A histidine in a loop, just ahead of a helix, is the landmark of this site on FAD synthase from the Patescibacteria group. The binder is an antibody Fv. Every structure and outcome here reflects a computed view of the interface, and none was measured at the bench.

Target sequence: MKTVITFGTFDIFHKGHQSYLEQAKKLGNYLVVVVARDKTVEMVKNQKSVNSEQERIRTIKNNKISDKVILGNLRNKYAAIKKYKPTVIALGYDQKVNLAELKEKLKEFNLQIKIVRMKSYKPEIYKSSKLKDKL

Starting binder: VH: QVQLVQSGAEVKKPGASVKVSCKAFGYDFEFNFMHWVRQAPGQGLEWVGWIVVENGKTRYAQKFQGRVTMTRDTSISTAYMELSRLRSDDTAVYYCARQNILNPPKLDSWGQGTMVTVSS VL: DIQMTQSPSSVSASVGDRVTIACQASQYVSKNLNWYQQRPGKAPQLLIYAANKLQSGVPSRFSGSGSGTDFTLTINSLQPEDFATYYCQQIYDHRPTFGGGTKLEIK

Binder residues are marked heavy or light and numbered sequentially along each chain; unmarked residues belong to the target. At the start, the heavy chain covers that histidine, H14, along with I12, V50, I125 and Y126, while the light chain lies along the loop from N46 to V50. Each mutant is compared with the parent sequence, the best design so far, and its edits are kept only if it improves on it.

Could heavy F31W with light Y92H weaken the interaction with the target?

Result: Yes, the pair likely weakens it. In the parent sequence, heavy F31 in CDR-H1 rests against H14, I125 and Y126. Light Y92 in CDR-L3 lies along N46, Q47 and K48, with hydrogen bonds to E42 and, backbone to backbone, to K48. The mutant cannot be placed reliably, and either ring swap could be responsible.

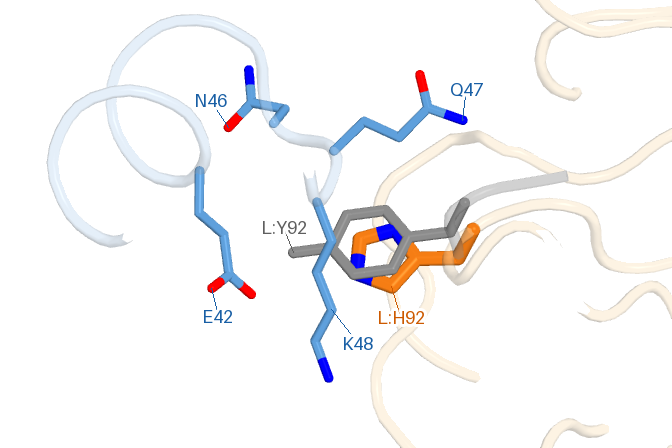
Light Y92H beside target E42, N46, Q47 and K48, with the old side chain gray, the new one orange and target residues blue. Here and below, any dashes link polar atoms that lie close in one sampled model; some don't hold up in repeat predictions, and the text doesn't count them.

Is heavy N103I with light N32D affinity-enhancing, affinity-reducing or neutral?

Result: Strongly affinity-reducing, by prediction. Heavy N103 in CDR-H3 only grazes K130, whereas light N32 in CDR-L1 hydrogen-bonds to the N46 backbone. No dependable pose emerges. Aspartate adds a negative charge and lacks the amide's hydrogen-bond donor, which may suit that backbone poorly, although the heavy edit could contribute.

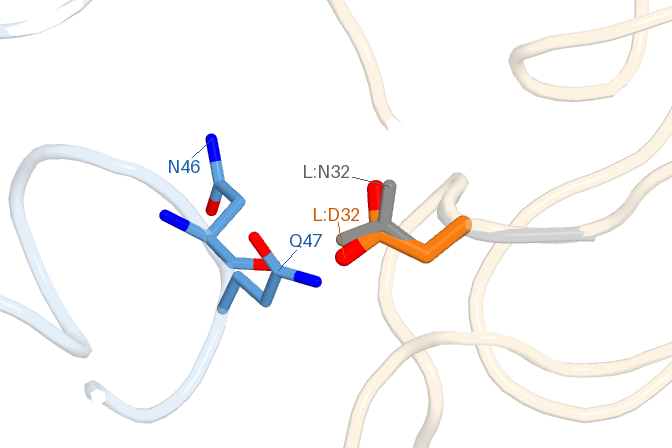
Light N32D, laid onto the parent sequence's pose, near target N46 and Q47.

Does light H94S strengthen binding?

Result: No, predicted binding gets much weaker. Light H94 in CDR-L3 sits against Q47 and V50 and hydrogen-bonds to the K48 backbone. The mutant's placement is uncertain, but serine is probably too short to replace a ring that supplies both packing and a polar contact.

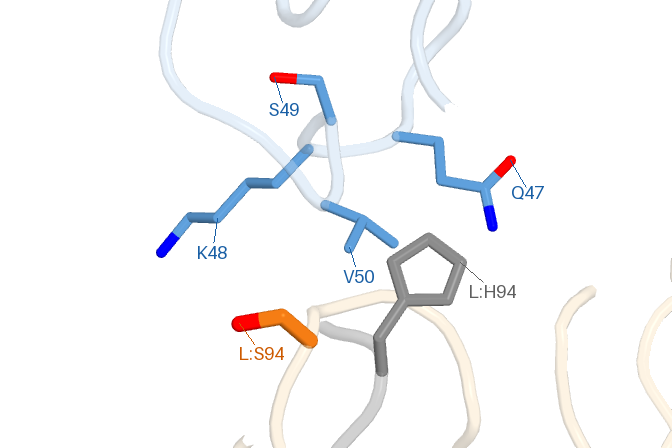
Light H94S with target Q47, K48, S49 and V50.

Could heavy R59Y with light Y92R weaken the interaction?

Result: Yes, a large loss is expected. Heavy R59 in CDR-H2 hydrogen-bonds to the V50 backbone, and light Y92 lays its ring along the same target loop. With no trustworthy pose for the mutant, losing either the arginine's reach or the tyrosine's flat face is a plausible cause.

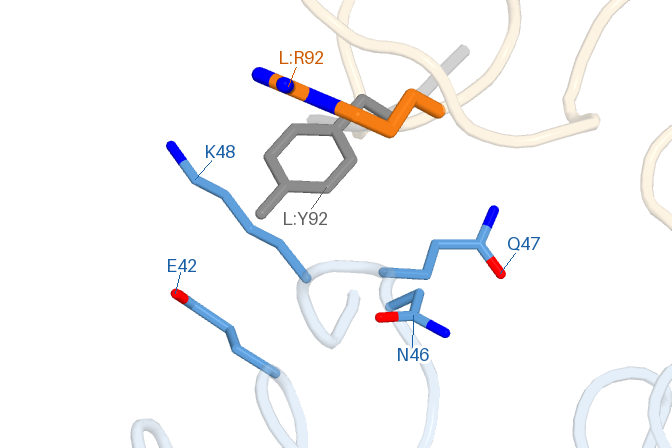
Light Y92R with target E42, N46, Q47 and K48.

How should heavy E30N with heavy R59Y be classified: affinity-enhancing, affinity-reducing or neutral?

Result: Affinity-reducing, by a wide computed margin. Heavy E30 in CDR-H1 merely brushes K15 and Y126, so suspicion falls on the bond between heavy R59 and V50. This is an inference, since the edits come together and the mutant has no settled pose.

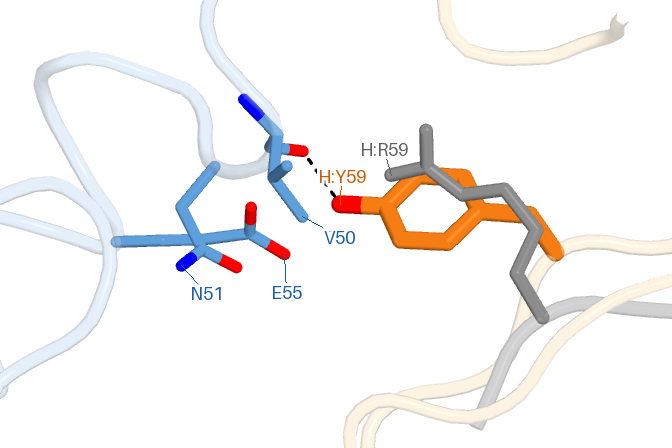
Heavy R59Y with target V50, N51 and E55.

Do heavy D28F and heavy L102E together strengthen binding?

Result: No, modelled binding stays about the same. Heavy D28 in CDR-H1 has no lasting contact, while phenylalanine there reaches Y126. In CDR-H3, heavy L102 gives up packing against H14, I125 and Y126, and the glutamate hydrogen-bonds to H14 instead. The pose shifts, and gains may offset losses. Neither edit is kept.

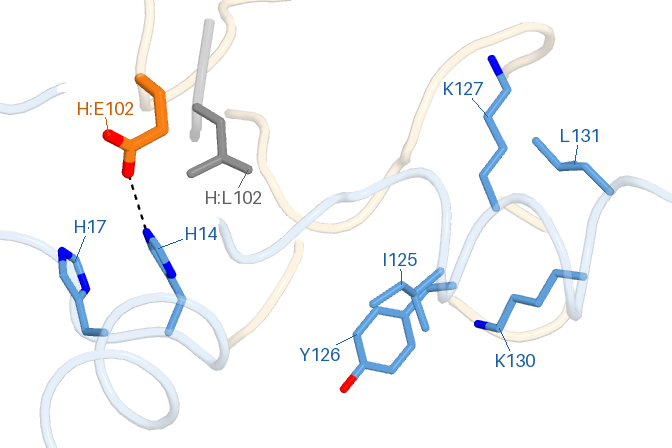
Heavy L102E among target residues including H14, I125 and Y126.

Could heavy V52D weaken the interaction?

Result: Yes, it likely weakens it greatly. Heavy V52 in CDR-H2 makes a hydrophobic contact with I12. The mutant yields no reliable complex, probably because a carboxylate pressed against isoleucine must shed water without gaining a polar partner.

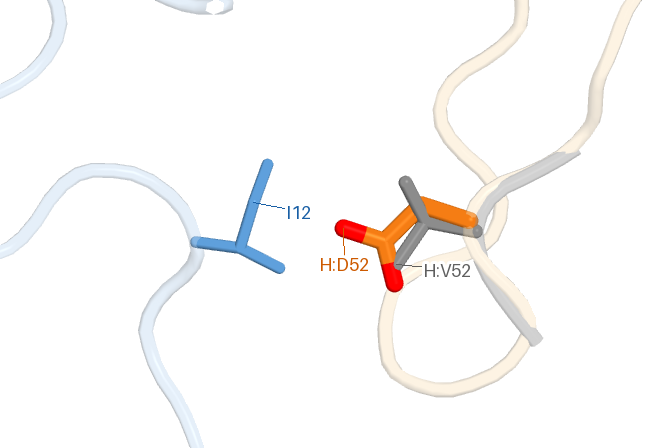
Heavy V52D, laid onto the parent sequence's pose, beside target I12.

Is heavy R59W affinity-enhancing, affinity-reducing or neutral?

Result: Sharply affinity-reducing in the prediction. Here the arginine that bonds to the V50 backbone is replaced alone, and that is enough to leave the pose in doubt. Together with the tyrosine mutants, this suggests that a rigid aromatic cannot stand in for a long, flexible hydrogen-bond donor.

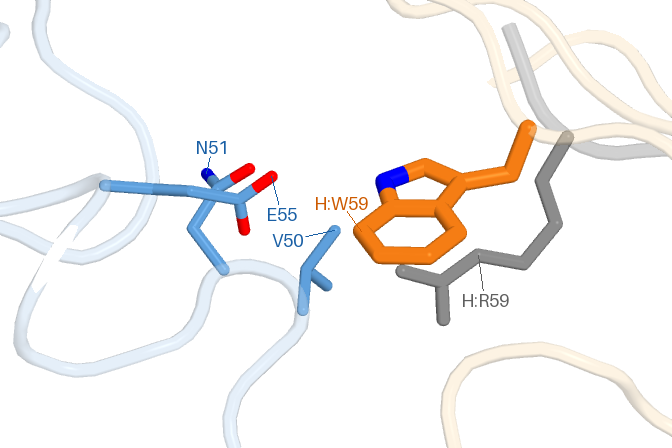
Heavy R59W with target V50, N51 and E55.

Does heavy N103D with light Y92W strengthen binding?

Result: No, binding is expected to stay similar. Light W92 keeps the packing along N46, Q47 and K48 and the backbone bond to K48, but loses E42. Light S30 stops leaning on N46, and heavy D103 finds no steady partner. A large aromatic therefore seems tolerable even without the E42 bond. The parent sequence stands.

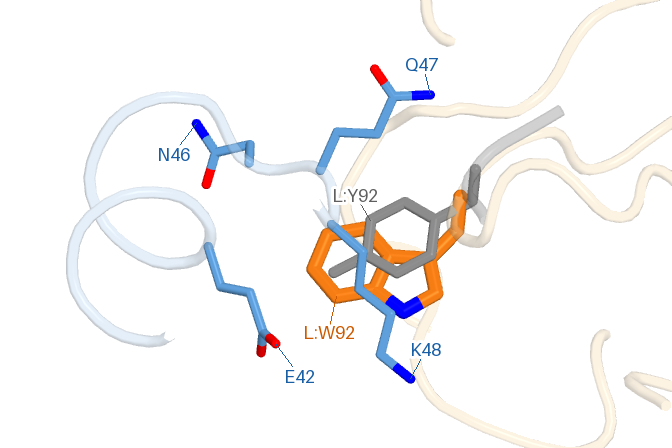
Light Y92W with target E42, N46, Q47 and K48.

Could light N32F weaken the interaction?

Result: Yes, the predicted weakening is severe. Phenylalanine's side chain cannot reproduce the asparagine's hydrogen bond to the N46 backbone, and its bulk may crowd the target loop. The modelled arrangement is too uncertain to confirm either cause.

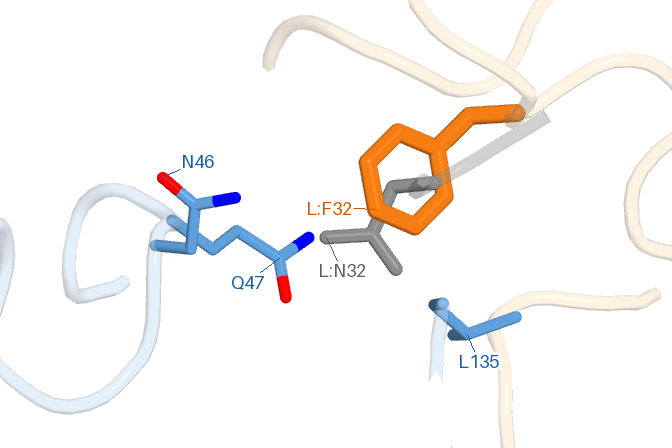
Light N32F with target N46, Q47 and L135.

Is heavy F31Y with light N32S affinity-enhancing, affinity-reducing or neutral?

Result: Affinity-enhancing, with a large predicted gain. In a shifted pose, heavy Y31 still packs against H14 and Y126, lets go of I125 and adds a hydrogen bond to Y126. Light S32 preserves the bond to the N46 backbone with a smaller side chain. The added hydroxyl, an easier fit at the loop, or both may explain the gain. Both edits enter the parent sequence.

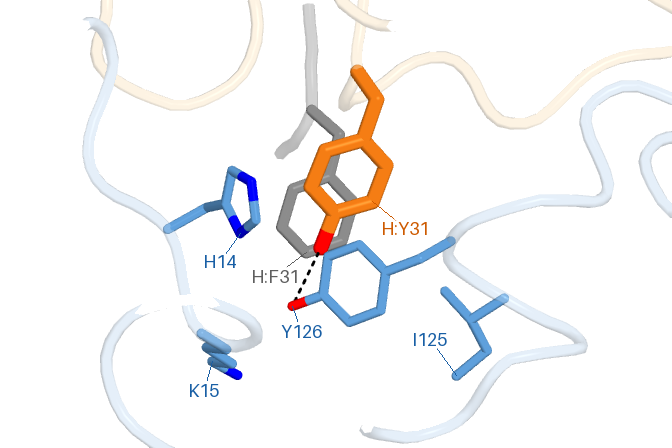
Heavy F31Y with target H14, K15, I125 and Y126.

Do heavy N103R and heavy P104L together strengthen binding?

Result: Yes, they strengthen predicted binding. Neither CDR-H3 position has a steady contact in the parent sequence. Now the pose shifts, heavy R103 forms a salt bridge with D133, and heavy L104 packs against D133 and L135 while pairing backbones with D133. Nearby, heavy L102 gains H14 packing and a backbone bond to L135, and heavy K106 also bridges to D133.

Replacing proline frees a backbone NH, and arginine complements an acid, so either edit could help engage the target's tail. This apparently outweighs losing heavy K57's packing against V50 and the hydrogen bonds from light S30 and light S32 to N46. Both edits are carried forward.

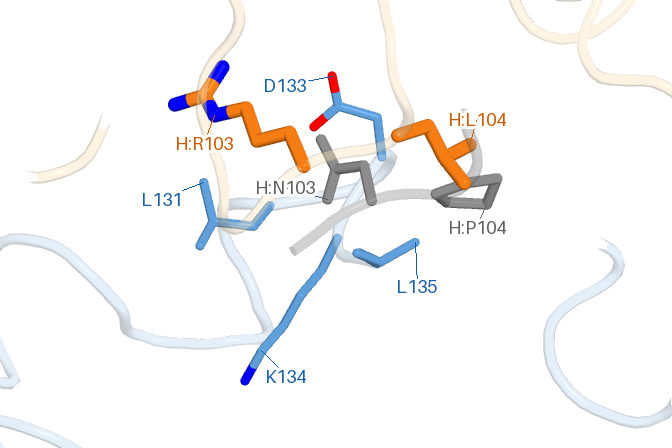
Heavy N103R and heavy P104L with target L131, D133, K134 and L135.

Could heavy R103N with heavy L104H weaken the interaction?

Result: Yes, it likely becomes weaker. The salt bridge, packing and backbone bond at these positions disappear, as do heavy L102's bond to L135, light Y49's contact with D133 and light S32's bond to Q47. The earlier V50 packing and N46 bonds return without making up the difference. Histidine also has a backbone NH, so removing proline seems insufficient without suitable side chains. The parent sequence is unchanged.

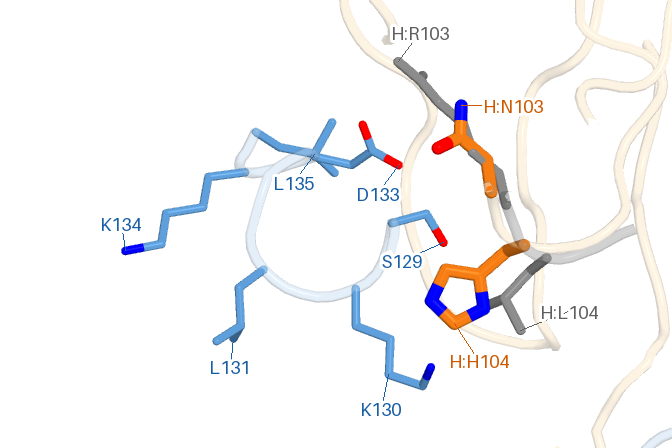
Heavy R103N and heavy L104H near target residues including D133, K134 and L135.

How should heavy E54I be classified: affinity-enhancing, affinity-reducing or neutral?

Result: Affinity-enhancing, as computed. This CDR-H2 position touches H14 before and after, but isoleucine may suit the ring better because it packs without burying a charge. Elsewhere, heavy Y31 picks up I125 and heavy K57 forms a salt bridge with E55, while heavy E30 loses its bridge to K15, so some benefit may be indirect. The edit is kept.

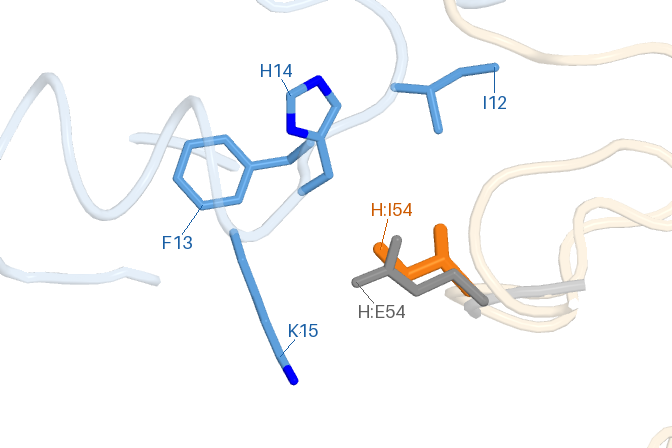
Heavy E54I with target I12, F13, H14 and K15.

The best design overall carries heavy F31Y, heavy E54I, heavy N103R, heavy P104L and light N32S. It is predicted to bind far better than the start, with a confidently modelled interface.

Final binder: VH: QVQLVQSGAEVKKPGASVKVSCKAFGYDFEYNFMHWVRQAPGQGLEWVGWIVVINGKTRYAQKFQGRVTMTRDTSISTAYMELSRLRSDDTAVYYCARQNILRLPKLDSWGQGTMVTVSS VL: DIQMTQSPSSVSASVGDRVTIACQASQYVSKSLNWYQQRPGKAPQLLIYAANKLQSGVPSRFSGSGSGTDFTLTINSLQPEDFATYYCQQIYDHRPTFGGGTKLEIK

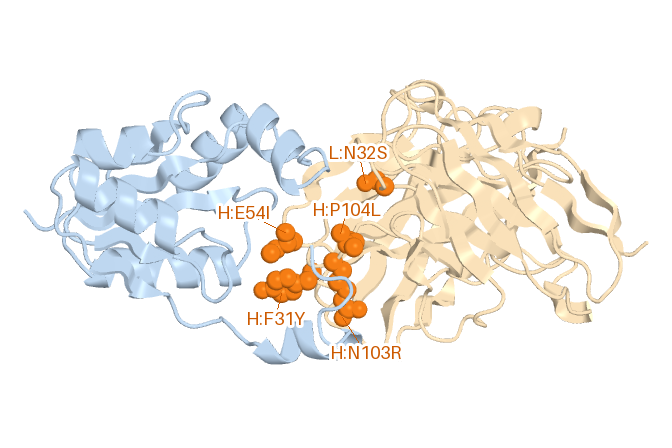
The whole final complex, with the target pale blue, the binder pale orange and side chains that differ from the start as orange spheres.

Around I12, H14, I125 and Y126, the predictions favor a largely nonpolar surface: aromatics at heavy 31 and 33, and aliphatic side chains at heavy 52, 54, 101 and 102. Tyrosine is favored at heavy 31, though it is tested only alongside light S32.

Along the loop from N46 to N51, they favor packing combined with hydrogen bonds, especially to the backbone. That means arginine at heavy 59, histidine at light 94, a large aromatic at light 92 and a small, neutral polar residue at light 32. At the tail, they favor heavy R103 and heavy L104 as a pair, with heavy K106 offering a positive charge to D133.

The changes to avoid, on these predictions, are an acid facing I12, an aromatic at heavy 59, a shortened side chain at light 94, and bulk, or possibly negative charge, at light 32.